# Nanobody design against ENY2

Target, the transcription and mRNA export factor ENY2 from Platyhelminthes: MTAQREEVRRRLNDLLTRTGERDKIRAKVEESLKKSNWEEKMKVCCREYIKEKGVDNVSIDDIIMGVTTAARNAVSKEIKAETLQRLTLFMEKHNIDVE

Starting nanobody (VHH): QVQLVESGGGLVQPGGSLRLSCVDSRSSSNVISSNWYRQAPGKERELVAALIFGTRAVYADSVKGRFTISRDNAKNTVYLQMRDLKPEDTAVYYCNLLLPFLSDDDPWGQGTQVTVSS

Co-folded model of the target and the binder:
Amino acid sequence: MTAQREEVRRRLNDLLTRTGERDKIRAKVEESLKKSNWEEKMKVCCREYIKEKGVDNVSIDDIIMGVTTAARNAVSKEIKAETLQRLTLFMEKHNIDVE
Amino acid sequence: QVQLVESGGGLVQPGGSLRLSCVDSRSSSNVISSNWYRQAPGKERELVAALIFGTRAVYADSVKGRFTISRDNAKNTVYLQMRDLKPEDTAVYYCNLLLPFLSDDDPWGQGTQVTVSS
Repeated sequence: MTAQREEVRRRLNDLLTRTGERDKIRAKVEESLKKSNWEEKMKVCCREYIKEKGVDNVSIDDIIMGVTTAARNAVSKEIKAETLQRLTLFMEKHNIDVE
Repeated sequence: QVQLVESGGGLVQPGGSLRLSCVDSRSSSNVISSNWYRQAPGKERELVAALIFGTRAVYADSVKGRFTISRDNAKNTVYLQMRDLKPEDTAVYYCNLLLPFLSDDDPWGQGTQVTVSS
């Protein structure tokens, strides 16, 4: 099971890259985030997060992990659902099965 | 695909300076953080500097006051200005971008060697 899952992941990653689909998904997400003003909202949130934590009280690794988690959680459900749907259709087109 | 190319490394004496560059040929947008890591022989890769949303720089304690991270948006390039270099800064330096999606597949660059020797 683990070996089969890893092979599927490897094949999916190779296909996404070779076909250009990874770039298409990325471009679509970037366009949608721009429309939702996500970056400007996140600049404000991240400034407050860093101020609350204090840069002297936490490691750089902890700051990056917290900011990354917050930023990814702030991506709208609509954007996440559209991306997942596009990926699912891509996998079906290339006969990649994931349980 | 994000393709990152690091450059600017070299051999320098203690107290010297180098400026590393990381070019993003894909012109990525909505970057959460632009990061510089380093890995010395026999050590784990460590995060040394990050530029969060292109506006807030944060540093590891070991490099604070000596390293400065910055970005030139027109050139899609992230810089690491290193000053007062020490032998313990000897490592291969890598850049990396954190993106909103597909982060597990974010590519690492080839790295650029920095050697600080007396």

The site is almost entirely helical, mixing nonpolar target residues (L33, W38, I60, I64, V75) with charged ones (R22, R26, E30, R72). All three CDRs and part of the framework contact it. Numbering is sequential along each chain rather than by an antibody scheme.

Every structure and binding effect here is computed, not measured. Mutations are always in the nanobody, and each variant is compared with the parent, the best design so far.

## 1. P100->D

In CDR3, P100 rests against target L33 and W38. The predicted effect is strongly negative. No reliable pose emerges, plausibly because aspartate puts a charge against nonpolar side chains and frees a backbone that proline restrained.

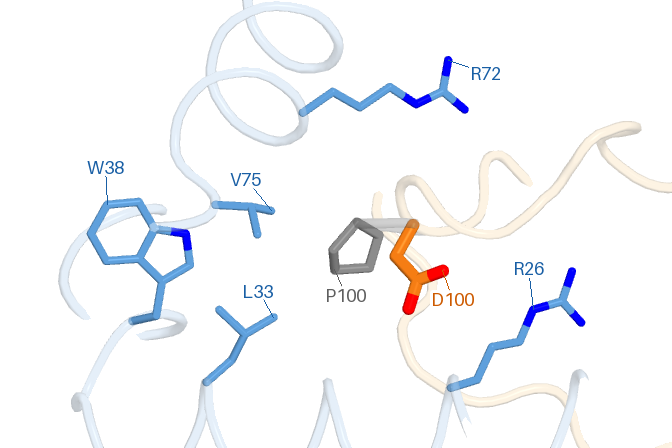
P100->D near target L33, W38 and R72, with the old side chain gray, the new one orange and target residues blue. The close-ups each come from a single predicted structure, whose polar contacts are dashed; the description keeps to bonds found in a majority of the models.

## 2. N30->I + L102->F

N30 in CDR1 lies against target L33 and W38, while L102 in CDR3 grazes target R22 and I25. The modelled interaction gets stronger, and this variant becomes the parent. I30 extends its reach to target E30 and K34, whereas F102 has no stable partner. Extra nonpolar contact may help, but neither mutation can be credited alone.

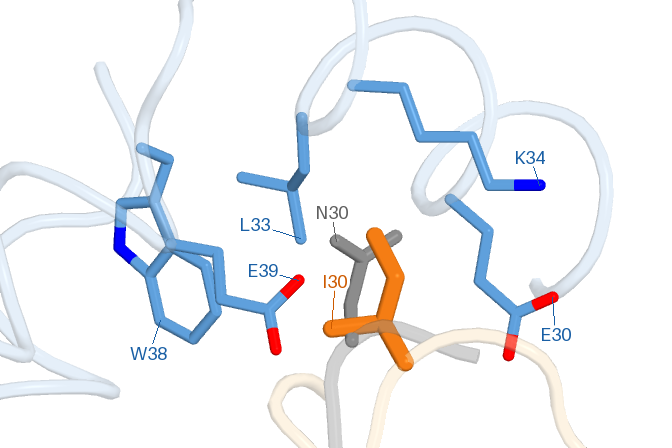
N30->I beside target E30, L33, K34 and W38.

## 3. I30->R + I32->S

These CDR1 isoleucines cover the target's E30, L33, K34 and W38 (I30) and its T68 and A71 (I32). The pair is predicted to destabilize the complex severely. The binder cannot be placed with confidence, perhaps because both substitutes are too polar for these surfaces.

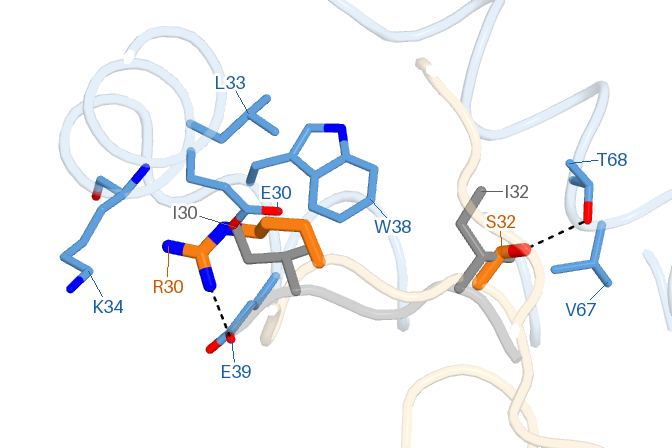
I30->R + I32->S near target L33, W38 and T68.

## 4. I30->N + V31->I

I30 sits on the target patch around L33 and W38, and its neighbour V31 has no lasting contact. The predicted effect is neutral, so the parent stays. N30 keeps both nonpolar partners and hydrogen-bonds to target E39, while I31 remains unengaged. Position 30 apparently does not require isoleucine.

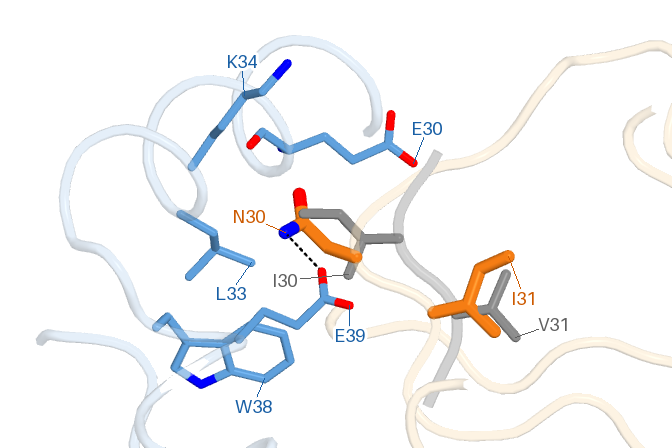
I30->N + V31->I near target L33, W38 and E39.

## 5. I32->Q + D106->Q

I32 contacts target T68 and A71, and D106 in CDR3 forms a salt bridge with target R72. The modelled interaction gets weaker. Q32 touches target V67 and hydrogen-bonds to T68, but Q106 finds no partner, and binder L47 and A50 leave target I64. Either the missing charge pair or the disturbed packing could be responsible.

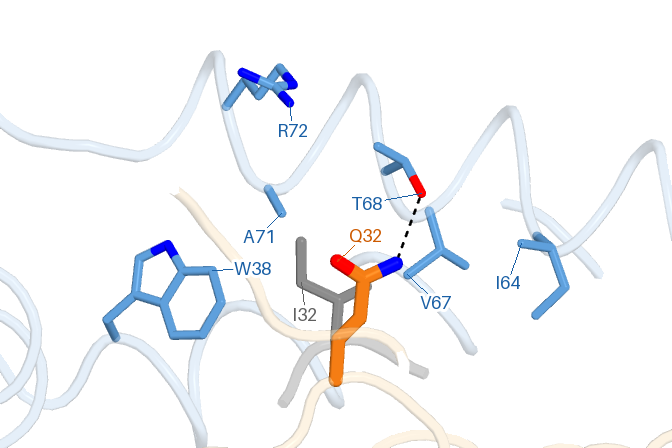
I32->Q near target V67, T68 and A71.

## 6. P100->D

This mutation returns on the parent carrying I30 and F102, where P100 still meets target L33 and W38. It is predicted to destabilize the complex sharply. Again there is no trustworthy pose, suggesting that aspartate suits this nonpolar spot poorly in either background.

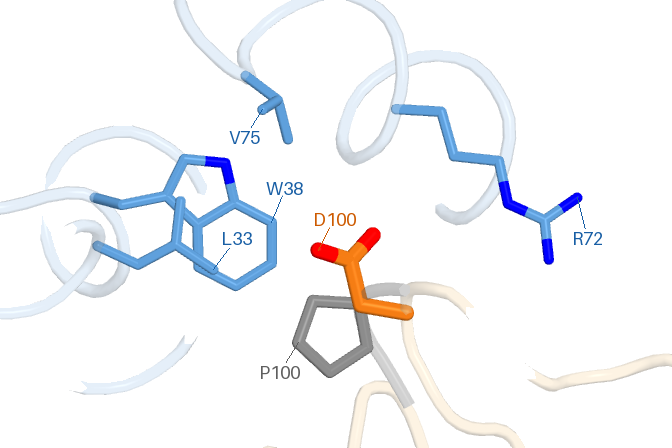
P100->D beside target L33, W38 and V75.

## 7. I30->N + R56->A

I30 spans target E30, L33, K34 and W38, and R56 in CDR2 leans on target I50. The modelled interaction is essentially unchanged, and the parent is kept. N30 holds L33 and W38, while A56 only brushes I50. Neither original side chain looks essential, which also casts doubt on I30 as the source of the gain in variant 2.

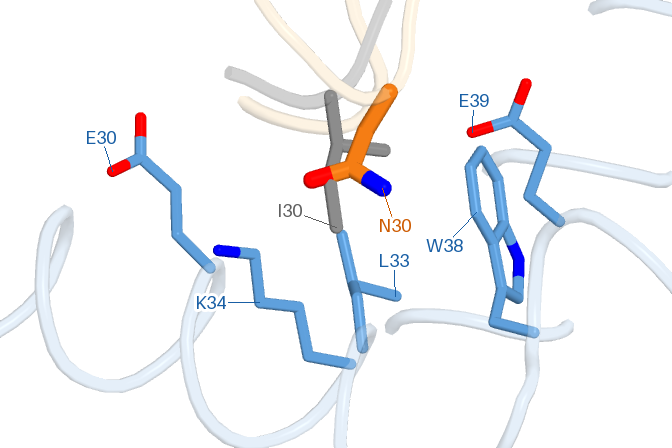
I30->N near target L33, K34 and W38.

## 8. I32->A + S33->P

I32 lies against target T68 and A71, and the adjacent S33 just reaches target I64. The predicted effect is heavily negative. Neither new residue keeps a stable contact, and binder L99 loses its backbone hydrogen bond to target R72. Alanine may leave a gap, and proline may distort the end of CDR1.

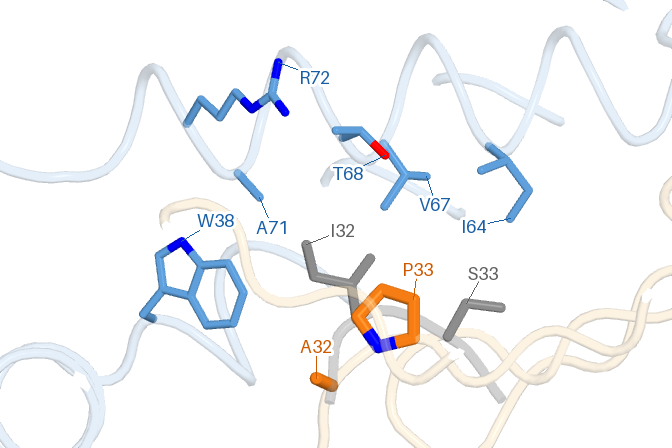
I32->A + S33->P near target I64, T68 and A71.

## 9. S103->P

S103 in CDR3 makes only glancing contact with target R72. Proline here is predicted to stabilize the complex and is carried forward. P103 nestles against target R22, I25 and R26, with a backbone hydrogen bond to R22, and binder F101 gains target V75 and K80. The ring probably steadies the loop while offering a nonpolar face to the isoleucine and the arginine stems.

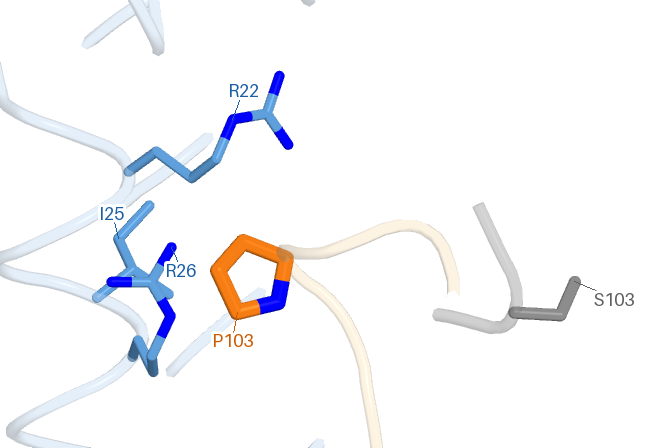
S103->P near target R22, I25 and R26, with the old binder laid onto the new pose.

## 10. I30->G + P103->S

I30 covers the target's L33/W38 patch, and P103 sits against its R22, I25 and R26. The modelled interaction weakens. G30 merely skims target W38 and E39, and S103 hydrogen-bonds to target R72 instead. Undoing the proline probably costs something, and removing the side chain at 30 may add to it.

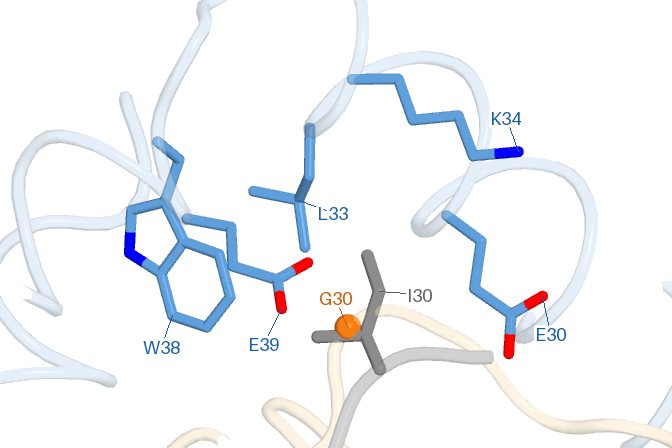
I30->G near target L33, W38 and E39.

## 11. S29->F + I30->V

S29 in CDR1 hydrogen-bonds to target E30, beside I30 on the L33/W38 patch. The predicted effect is negligible, so the parent remains. F29 rests on target R26, and V30 touches target W38 and makes a backbone hydrogen bond to E30. New contacts may roughly offset those lost.

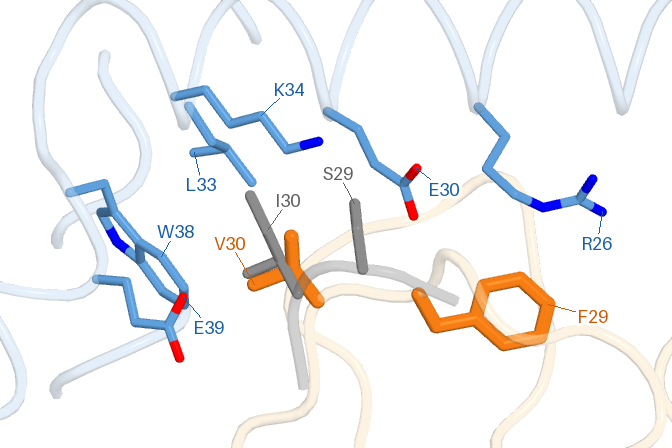
S29->F + I30->V near target R26, E30 and W38.

## 12. S28->I + Y59->W

S28 in CDR1 and Y59 in CDR2 are peripheral, grazing target E30 and I60 respectively. The predicted effect is positive, making this the new parent. I28 lies along target R26, while W59 stays marginal at I60. Nonpolar contact with the arginine stem is a plausible reason, though the mutations are not tested separately.

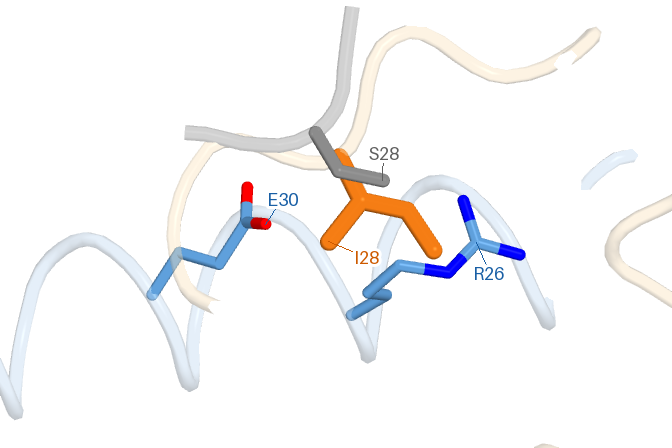
S28->I beside target R26 and E30.

## 13. S29->G + P103->T

S29 hydrogen-bonds to target E30 and K34, and P103 fits against target R22, I25 and R26. Together the mutations are predicted to destabilize the complex. Only backbone hydrogen bonds survive, from G29 to E30 and from T103 to R22, and binder F101 slips off target V75 and K80. Both loops may become too flexible.

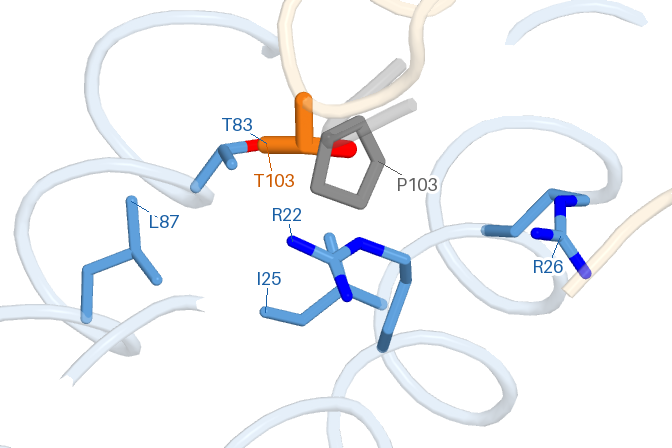
P103->T near target R22, I25 and R26.

## 14. I52->T

I52 in CDR2 touches target C46 and I64. The modelled interaction holds about level, and the parent is retained. T52 keeps C46, while binder V58 picks up target I50 and I64, possibly compensating for the smaller, more polar residue.

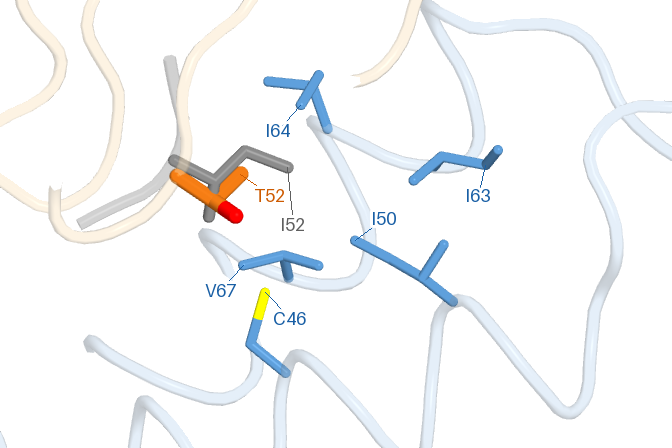
I52->T near target C46, I50 and I64.

## 15. F101->R + D104->T

In CDR3, F101 lies against target V75, K80 and T83, while D104 touches target R22 and forms a salt bridge with target R26. The predicted effect is negative. Neither replacement finds a steady partner. Losing an aromatic ring and an acid, while adding positive charge, likely suits this basic region poorly.

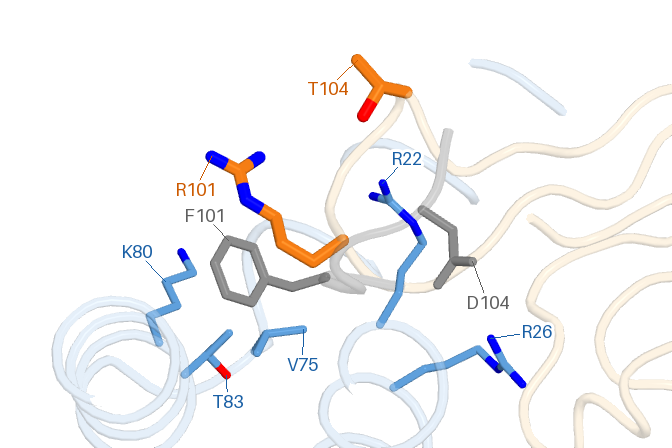
F101->R + D104->T near target R22, R26, V75 and K80.

## 16. L99->W + P103->A

The backbone of L99 in CDR3 hydrogen-bonds to target R72, and P103 contacts target R22, I25 and R26. The modelled interaction gets much weaker. W99 keeps that bond and reaches target R26, but A103 only brushes R72, and binder D106 switches its salt bridge from target R72 to R26. Added bulk, loss of the proline, or both may rearrange the loop.

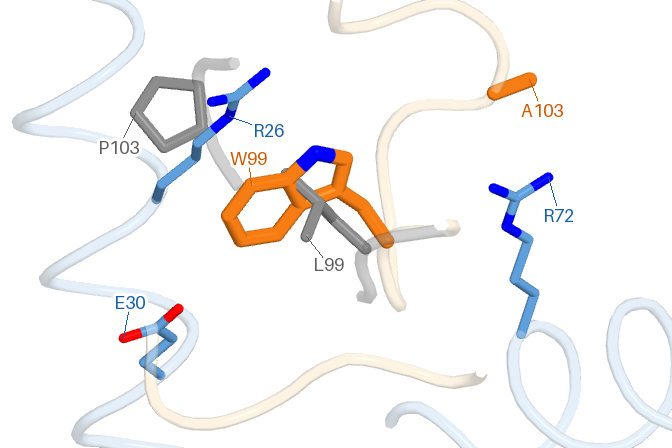
L99->W + P103->A near target R26, E30 and R72, with the old binder laid onto the new pose.

## Best design

Variant 12 is the best overall: QVQLVESGGGLVQPGGSLRLSCVDSRSISIVISSNWYRQAPGKERELVAALIFGTRAVWADSVKGRFTISRDNAKNTVYLQMRDLKPEDTAVYYCNLLLPFFPDDDPWGQGTQVTVSS

It carries S28->I + N30->I + Y59->W + L102->F + S103->P. Its modelled interaction is much stronger than that of the start, and the interface is predicted with confidence. F102 now lies against target R26, V29 and E30.

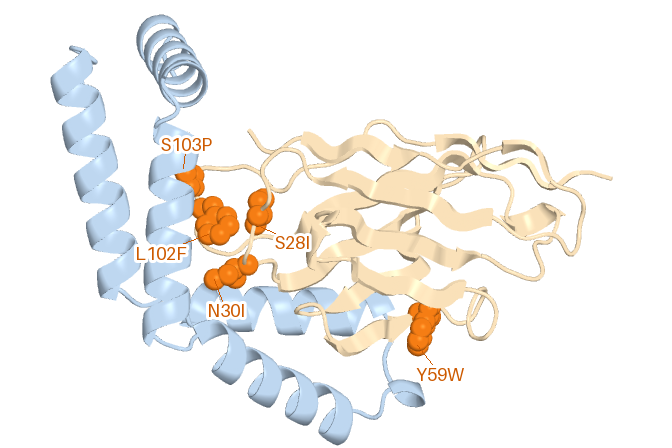
The final complex, with the target pale blue, the binder pale orange and side chains that differ from the start as orange spheres.

## What the target wants

The predictions favor a restrained, largely nonpolar CDR3, with P100 on target L33 and W38 and P103 on target R22, I25 and R26. P103 is the only gain isolated by a single mutation. With less certainty, they favor an aromatic residue at 101 against target V75, K80 and T83, and acids at 104 and 106 facing target R26 and R72.

In CDR1, they favor a sizeable nonpolar side chain at 32 against target T68 and A71, and possibly one at 28 along target R26. Position 30 accepts isoleucine, asparagine or valine. In CDR2, F53 contacts target W38, E39, M42 and K43 but is untested, while positions 52 and 56 tolerate smaller residues.

The predictions argue most clearly against aspartate at 100 and against giving up proline at 103. On evidence from paired mutations only, they also disfavor small or polar residues at 32, arginine or glycine at 30, and removing the CDR3 acids at 104 and 106.